# Mutations in a minibinder against the bacterial ribonuclease P protein

The target was the protein component of bacterial ribonuclease P.

Target sequence: MIHVGERVRYFFRKENRVKRRADFLDAYAHGKSYRRRGVHVFIRERESPDLPTRLGITVTRKVGRAVVRNRLKRVVREVFRLALPRLKSGFTVIVNVGPAATQMTFHELQAELHSVWTQARIWKDDDSAEN

Starting binder sequence: MTVEELLEKYSPAYIELLIAMYLGMNGLRKEDYSYQELLEMVAEYAGGDYEVEFYDEDGEELFQ

All structures and effects on binding described here were computed, and none was measured.

## Design 1

Mutating binder Asp58 to Glu was predicted to leave binding about the same. In helix 4, the aspartate had formed a salt bridge with target Arg17 and a backbone hydrogen bond to target Arg77. The longer glutamate made no stable contact, suggesting that those interactions contributed little. The starting binder remained the reference.

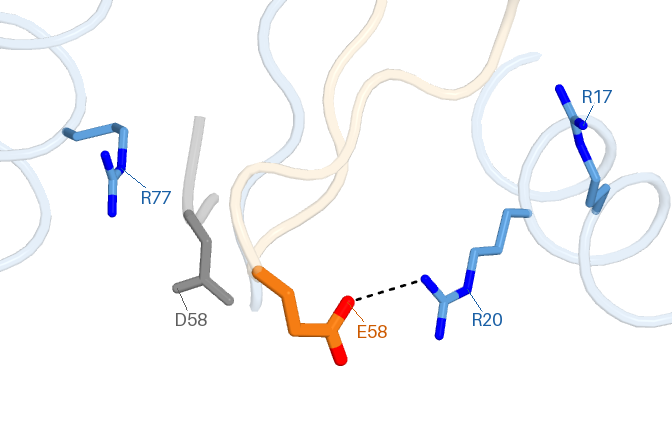
Asp58 to Glu near target Arg17, Arg20 and Arg77, with the old side chain gray, the new one orange and target residues blue. Only one of the repeated predictions is pictured each time, with dashes for its possible hydrogen bonds; only those that persist from model to model count as bonds in the text.

## Design 2

Binder Gly59 to Val was predicted to boost binding greatly. The helix 4 glycine had only grazed target Lys73 and Arg77, whereas valine packed against target Lys19 and Phe24 in a shifted pose. Valine probably helped by covering the aromatic ring with a nonpolar side chain, which glycine lacks. This design became the reference.

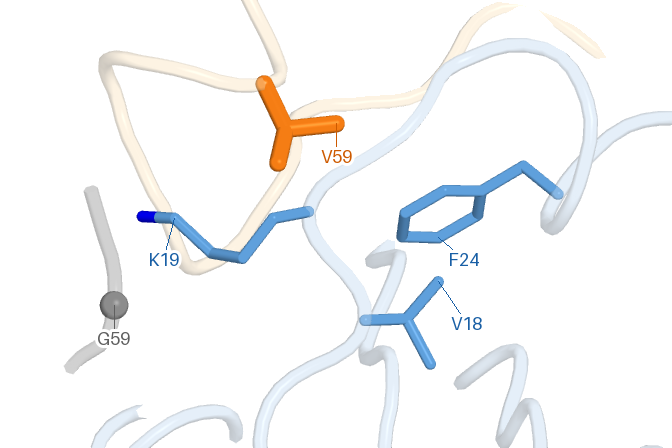
Gly59 to Val beside target Val18, Lys19 and Phe24, with the old binder overlaid on the new pose.

## Design 3

Together, the binder loop mutations Asp49 to Gly, Tyr55 to Asp and Asp56 to Ser were predicted to boost binding. Position 49 exchanged a salt bridge with target Lys62 for backbone hydrogen bonds with target Arg61 and Lys62. Asp55 preserved backbone pairing with target Ile57 and placed a negative charge near target Arg77. Position 56 traded a salt bridge with target Lys19 for a hydrogen bond to target Arg17. The contributions could not be separated, and all three mutations were carried forward.

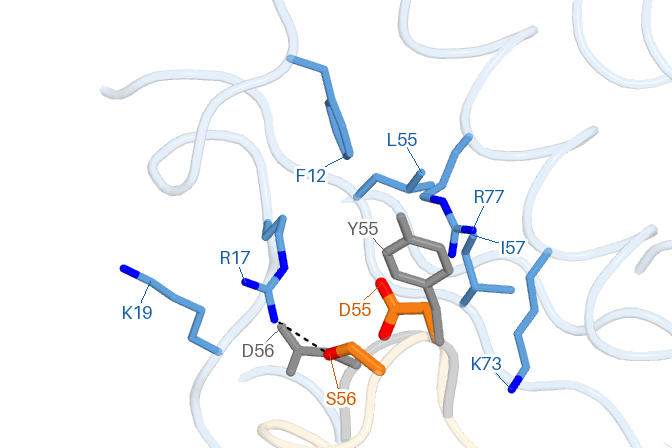
Tyr55 to Asp and Asp56 to Ser among target Arg17, Lys19, Ile57 and Arg77.

## Design 4

Changing binder Glu51 to Thr, Ser56 to Asn and Phe63 to Val was predicted to diminish binding. Thr51 kept the backbone bond to target Arg61 but no longer packed against it, while Asn56 bonded to the backbone of target Val18. Val63 lost the phenylalanine's contacts with target Arg21 and Phe24. Reduced packing by the shorter side chains may have contributed, and the reference was kept.

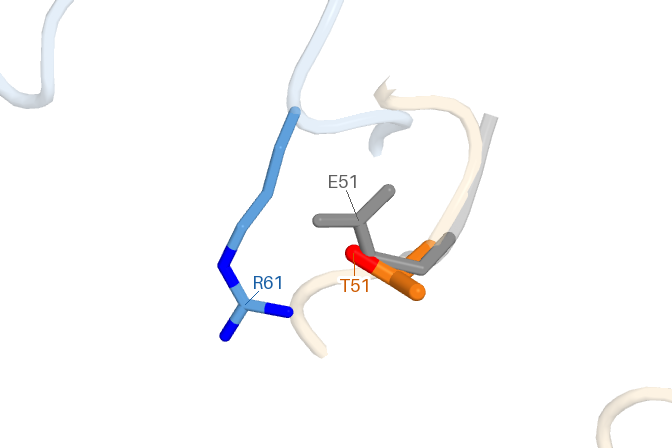
Glu51 to Thr beside target Arg61.

## Design 5

A large drop in binding was predicted for binder Met25 to Lys, Tyr50 to Ala and Phe63 to Tyr. Lys25 still lay against target His40 and Phe42, but brought a charge to an aromatic patch that may suit methionine better. Ala50 gave up most contact with target Thr60 and Lys62, and Tyr63 had no lasting partner. Any of these could have been responsible, and none was retained.

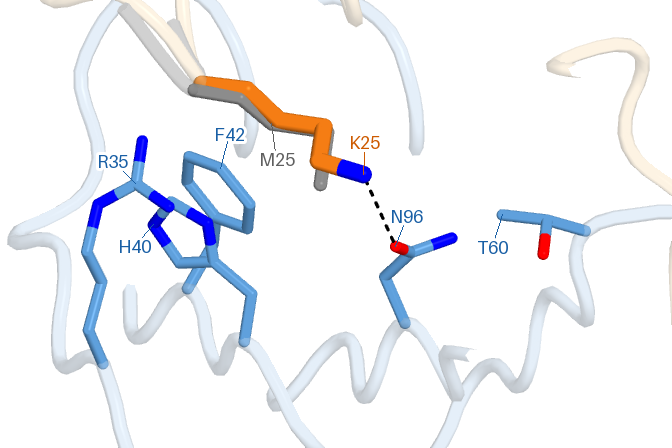
Met25 to Lys near target Arg35, His40, Phe42 and Asn96.

## Design 6

Binder Asp58 to Glu, now made in design 3, left predicted binding essentially unchanged. The salt bridge with target Arg17 gave way to a glancing contact with target Lys19, again suggesting that the bridge was dispensable. The reference stayed the same.

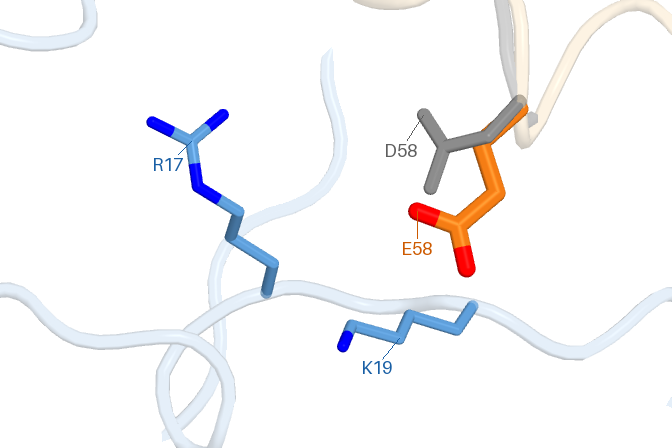
Asp58 to Glu near target Arg17 and Lys19.

## Design 7

Binder Ala13 to Leu, in helix 2, was predicted to diminish binding sharply. Leucine still packed against target Arg21 and added a backbone hydrogen bond to it, so the local contacts did not explain the result. Elsewhere, binder Ser56 and Asp58 lost their bonds to target Arg17, and binder Leu62 left target Lys19, possibly reflecting a poorer overall fit. The mutation was set aside.

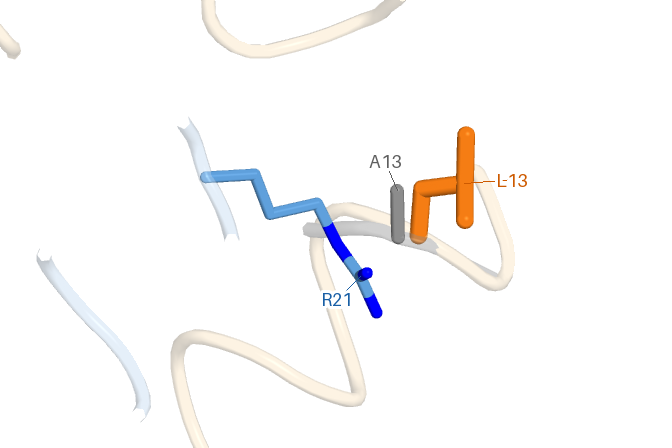
Ala13 to Leu beside target Arg21.

## Design 8

Combining binder Gly24 to Ala, Gly48 to Ala and Asp58 to Glu was predicted to boost binding. Ala24 rested against target Tyr28 and Phe42, which glycine had scarcely reached, and Ala48 gained a backbone hydrogen bond to target Lys62. The salt bridge from position 58 moved from target Arg17 to Lys19. Both alanines may also have steadied their helices, although no single mutation could be credited. This design became the reference.

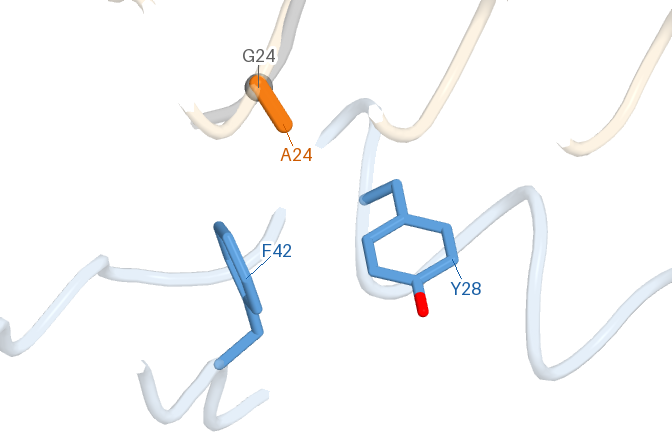
Gly24 to Ala beside target Tyr28 and Phe42.

## Design 9

Replacing binder Gly49 with Gln diminished predicted binding. Glutamine kept the backbone bonds with target Arg61 and Lys62 and even added packing, so the contacts offered no explanation. The loop may favor a conformation that glycine adopts more easily. Gly49 was retained.

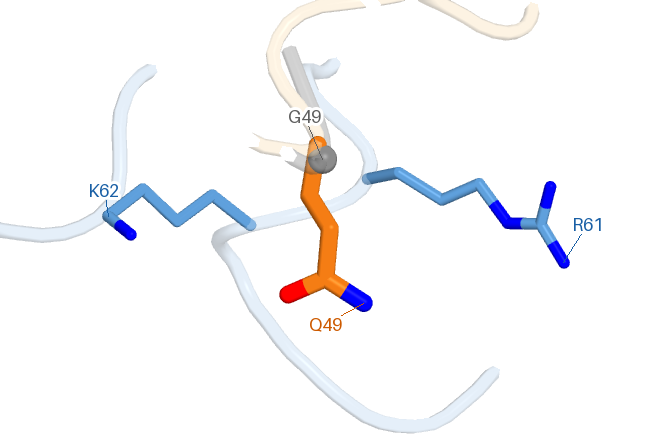
Gly49 to Gln beside target Arg61 and Lys62.

## Design 10

Binder Glu53 to Leu was predicted to diminish binding. This strand residue still paired with the backbone of target Val59 and lay against target Arg69, but its salt bridges with target Arg69 and Lys73 disappeared. This basic patch appeared to need a negative charge in addition to packing. The reference was kept.

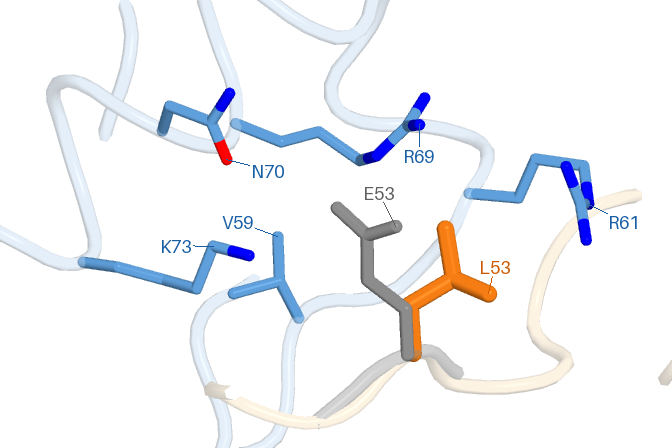
Glu53 to Leu near target Val59, Arg69 and Lys73.

## Design 11

With binder Glu51 to His, Phe54 to Asp and Asp55 to Met, predicted binding was greatly diminished. His51 lost the backbone bond and salt bridge with target Arg61, and Met55 lost the pairing with target Ile57. Asp54 formed a salt bridge with target Arg17 in place of the ring's packing against target Phe24 and Thr58. The segment around the binder's strand appeared to have come loose, and the design was discarded.

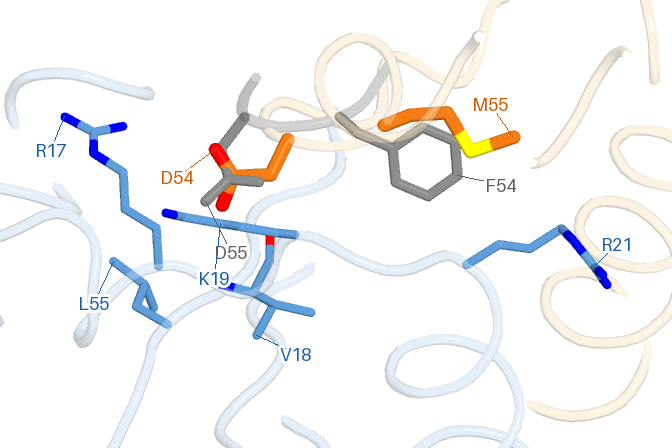
Phe54 to Asp and Asp55 to Met near target Arg17, Lys19 and Arg21, with the old binder overlaid on the new pose.

## Design 12

Binder Leu17 to Gly, Glu53 to Ala and Phe54 to Tyr were together predicted to diminish binding strongly. Gly17 removed most of that position's packing against target Leu25 and Tyr28, and Ala53 could not form salt bridges with target Arg69 and Lys73. Tyr54 preserved the phenylalanine's contacts, making the other mutations the likelier causes. None was carried forward.

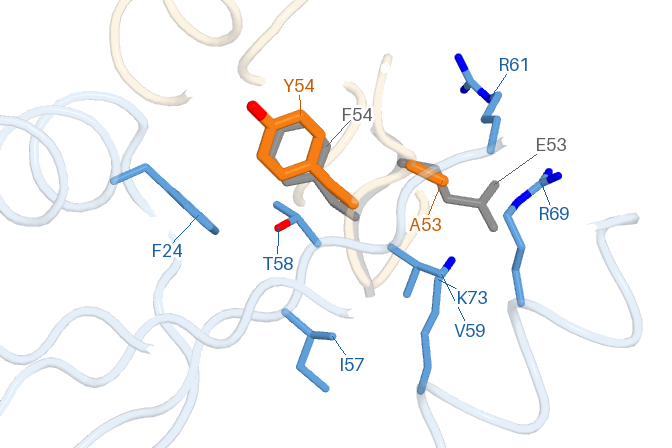
Glu53 to Ala and Phe54 to Tyr among target Phe24, Thr58, Arg69 and Lys73.

## Design 13

Mutating binder Glu58 to Phe greatly diminished predicted binding. The ring lay against target Arg17, Val18 and Lys19, but the salt bridge with Lys19 was lost, and binder Leu62 parted from target Lys19 and Arg20. A bulky, uncharged residue probably fitted this basic stretch less well than either acid. Glu58 stayed in the reference.

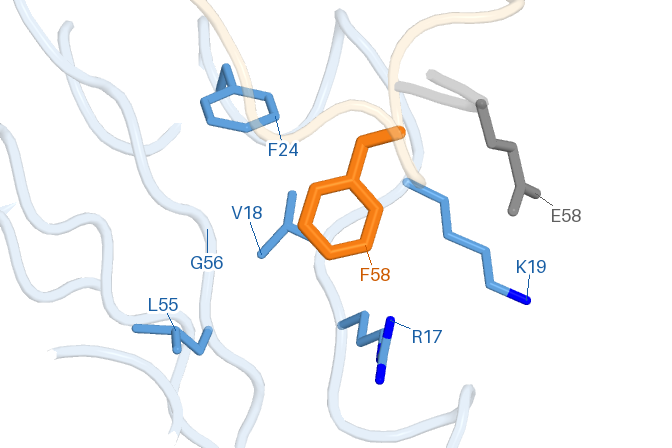
Glu58 to Phe near target Arg17, Val18 and Lys19.

## Design 14

The combination of binder Ala13 to Leu, Ala46 to Ile and Phe63 to Arg was predicted to boost binding. Leu13 added a backbone hydrogen bond to target Arg21, and binder Glu16 gained a salt bridge with it, but both had also appeared in design 7, where Leu13 alone was unfavorable. Position 46 stayed off the interface. Arg63 gave up packing against target Arg21 and Phe24 and sat near the like charge of target Arg61. These contacts did not readily account for the gain. All three mutations entered the reference.

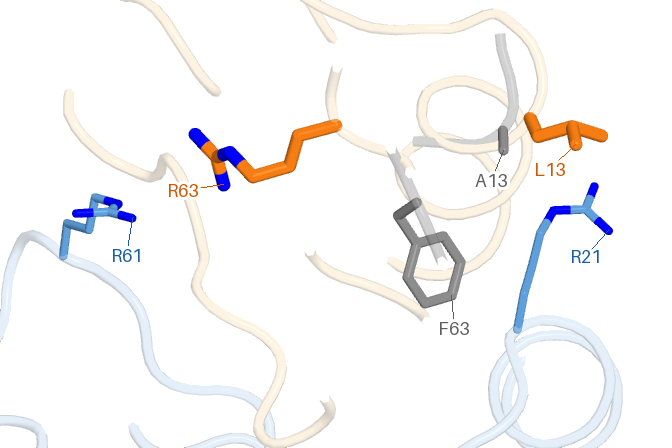
Phe63 to Arg and Ala13 to Leu with target Arg21 and Arg61, with the old binder overlaid on the new pose.

## Design 15

Binder Leu13 to Lys, Ala24 to Met and Glu58 to Tyr were predicted to diminish binding severely. The binder could not be placed reliably, so its new contacts were unknown. Lysine might have been repelled by target Arg21, methionine might have crowded target Tyr28 and Phe42, and tyrosine removed an acid beside target Arg20. The reference was unchanged.

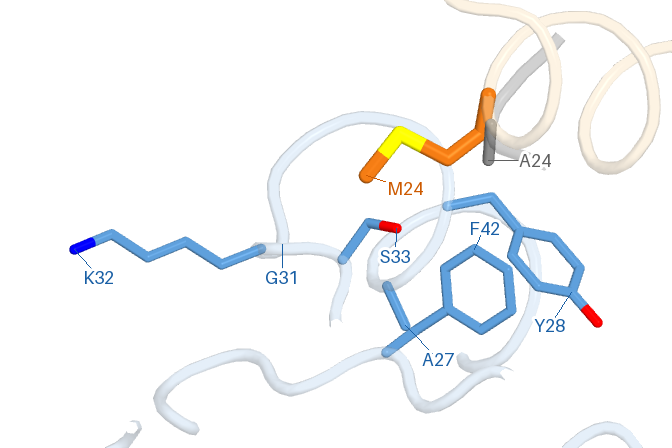
Ala24 to Met near target Ala27, Tyr28 and Phe42.

## Design 16

Predicted binding fell steeply with binder Leu17 to Trp, Val52 to Tyr and Glu58 to Gln. Again the modelled arrangement was uncertain. In the reference, Leu17 fitted against target Phe24, Leu25 and Tyr28, and Val52 against target Thr58 and Thr60. Large rings may have overfilled these sites, while Gln58 removed a negative charge. The design was not kept.

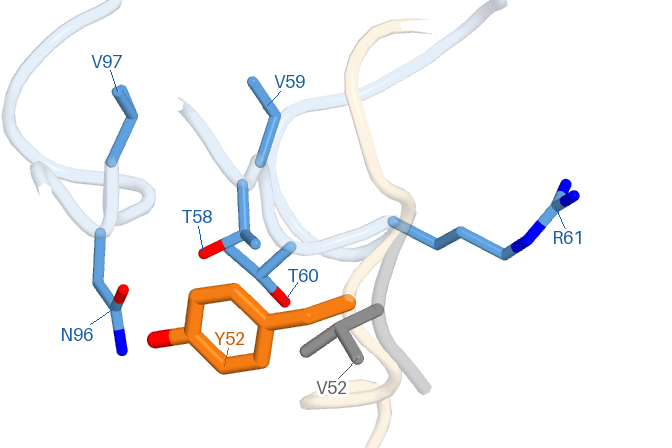
Val52 to Tyr near target Thr58, Thr60 and Asn96.

## Design 17

Changing binder Ala24 to Gly, Val52 to Pro and Val59 to Gly was predicted to diminish binding. Gly24 only brushed target Tyr28 and Phe42, and Gly59 no longer reached target Arg21 and Phe24. Pro52, a poor fit for a regular strand, kept little contact with target Thr58 and Thr60. Lost packing was a plausible cause at each site, and the reference stood.

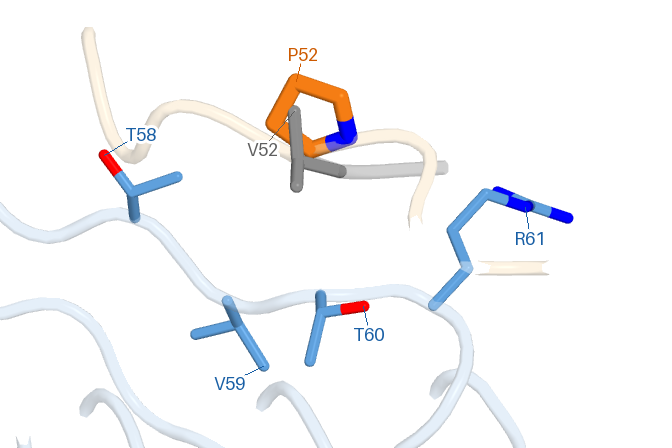
Val52 to Pro beside target Thr58, Val59 and Thr60.

## Design 18

Binder Tyr50 to Thr, Glu51 to Gly and Arg63 to Glu greatly diminished predicted binding. Thr50 still touched target Lys62, and Glu63 found no stable partner. Gly51 kept its backbone bond with target Arg61 but lost the packing and salt bridge. That loss and a more flexible loop may have outweighed any relief of repulsion at position 63. The mutations were dropped.

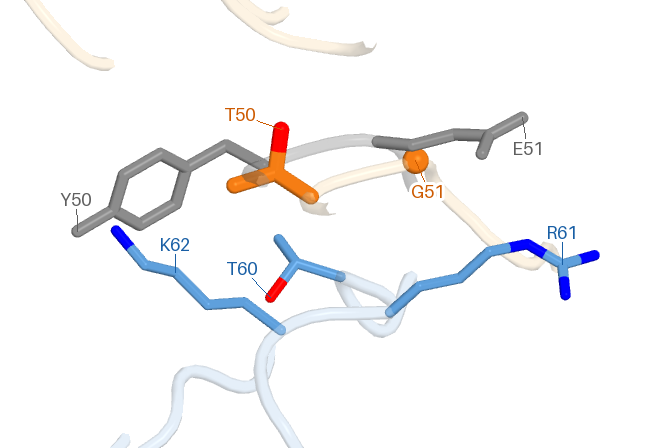
Glu51 to Gly and Tyr50 to Thr beside target Thr60, Arg61 and Lys62.

## Design 19

Binder Leu13 to Trp, Glu16 to Leu and Glu53 to Lys were predicted to diminish binding sharply. Trp13 still lay against target Arg21, but that arginine lost its hydrogen bond with position 13 and its salt bridge with position 16. Lys53 kept its backbone pairing but lost the salt bridges with target Arg69 and Lys73, which probably repelled it. The reference was retained.

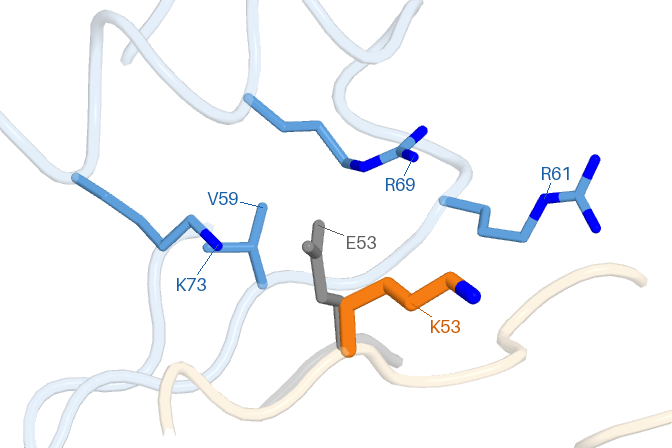
Glu53 to Lys near target Val59, Arg69 and Lys73.

## What the target favored

Design 14 was the best overall, with a confidently modelled interface and predicted binding far above that of the starting binder.

Final sequence: MTVEELLEKYSPLYIELLIAMYLAMNGLRKEDYSYQELLEMVAEYIGAGYEVEFDSEEVEELRQ

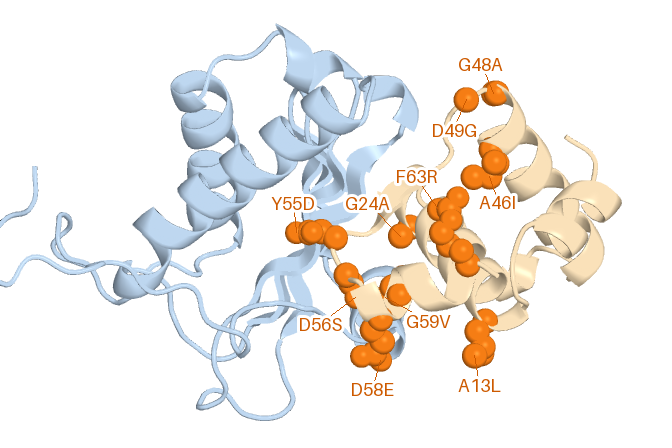
The final complex, with the target pale blue, the binder pale orange and side chains that differ from the start as orange spheres.

The predictions favored an extended binder segment whose positions 51, 53 and 55 paired with the target backbone and presented acids to target Arg61, Arg69, Lys73 and Arg77. The evidence for charge was clearest at binder Glu53. Between the acids, binder Val52 and Phe54 supplied nonpolar packing, and in the preceding loop Gly49 was preferred to glutamine.

Along helix 2, the favored binder set Leu17, Met21, a small Ala24 and Met25 against the surface formed by target Phe24, Leu25, Tyr28 and Phe42. In helix 4, binder Val59 against target Phe24 gave the only gain traceable to a single mutation, and position 58 accepted either acid. Binder Leu13 was favorable only as part of a combination.

The predictions disfavored removing the charge at position 53 or placing an aromatic ring at 58. Less directly, combined mutations argued against removing the acid at 51, stripping nonpolar side chains from the interface, or adding bulk at 17, 24 and 52.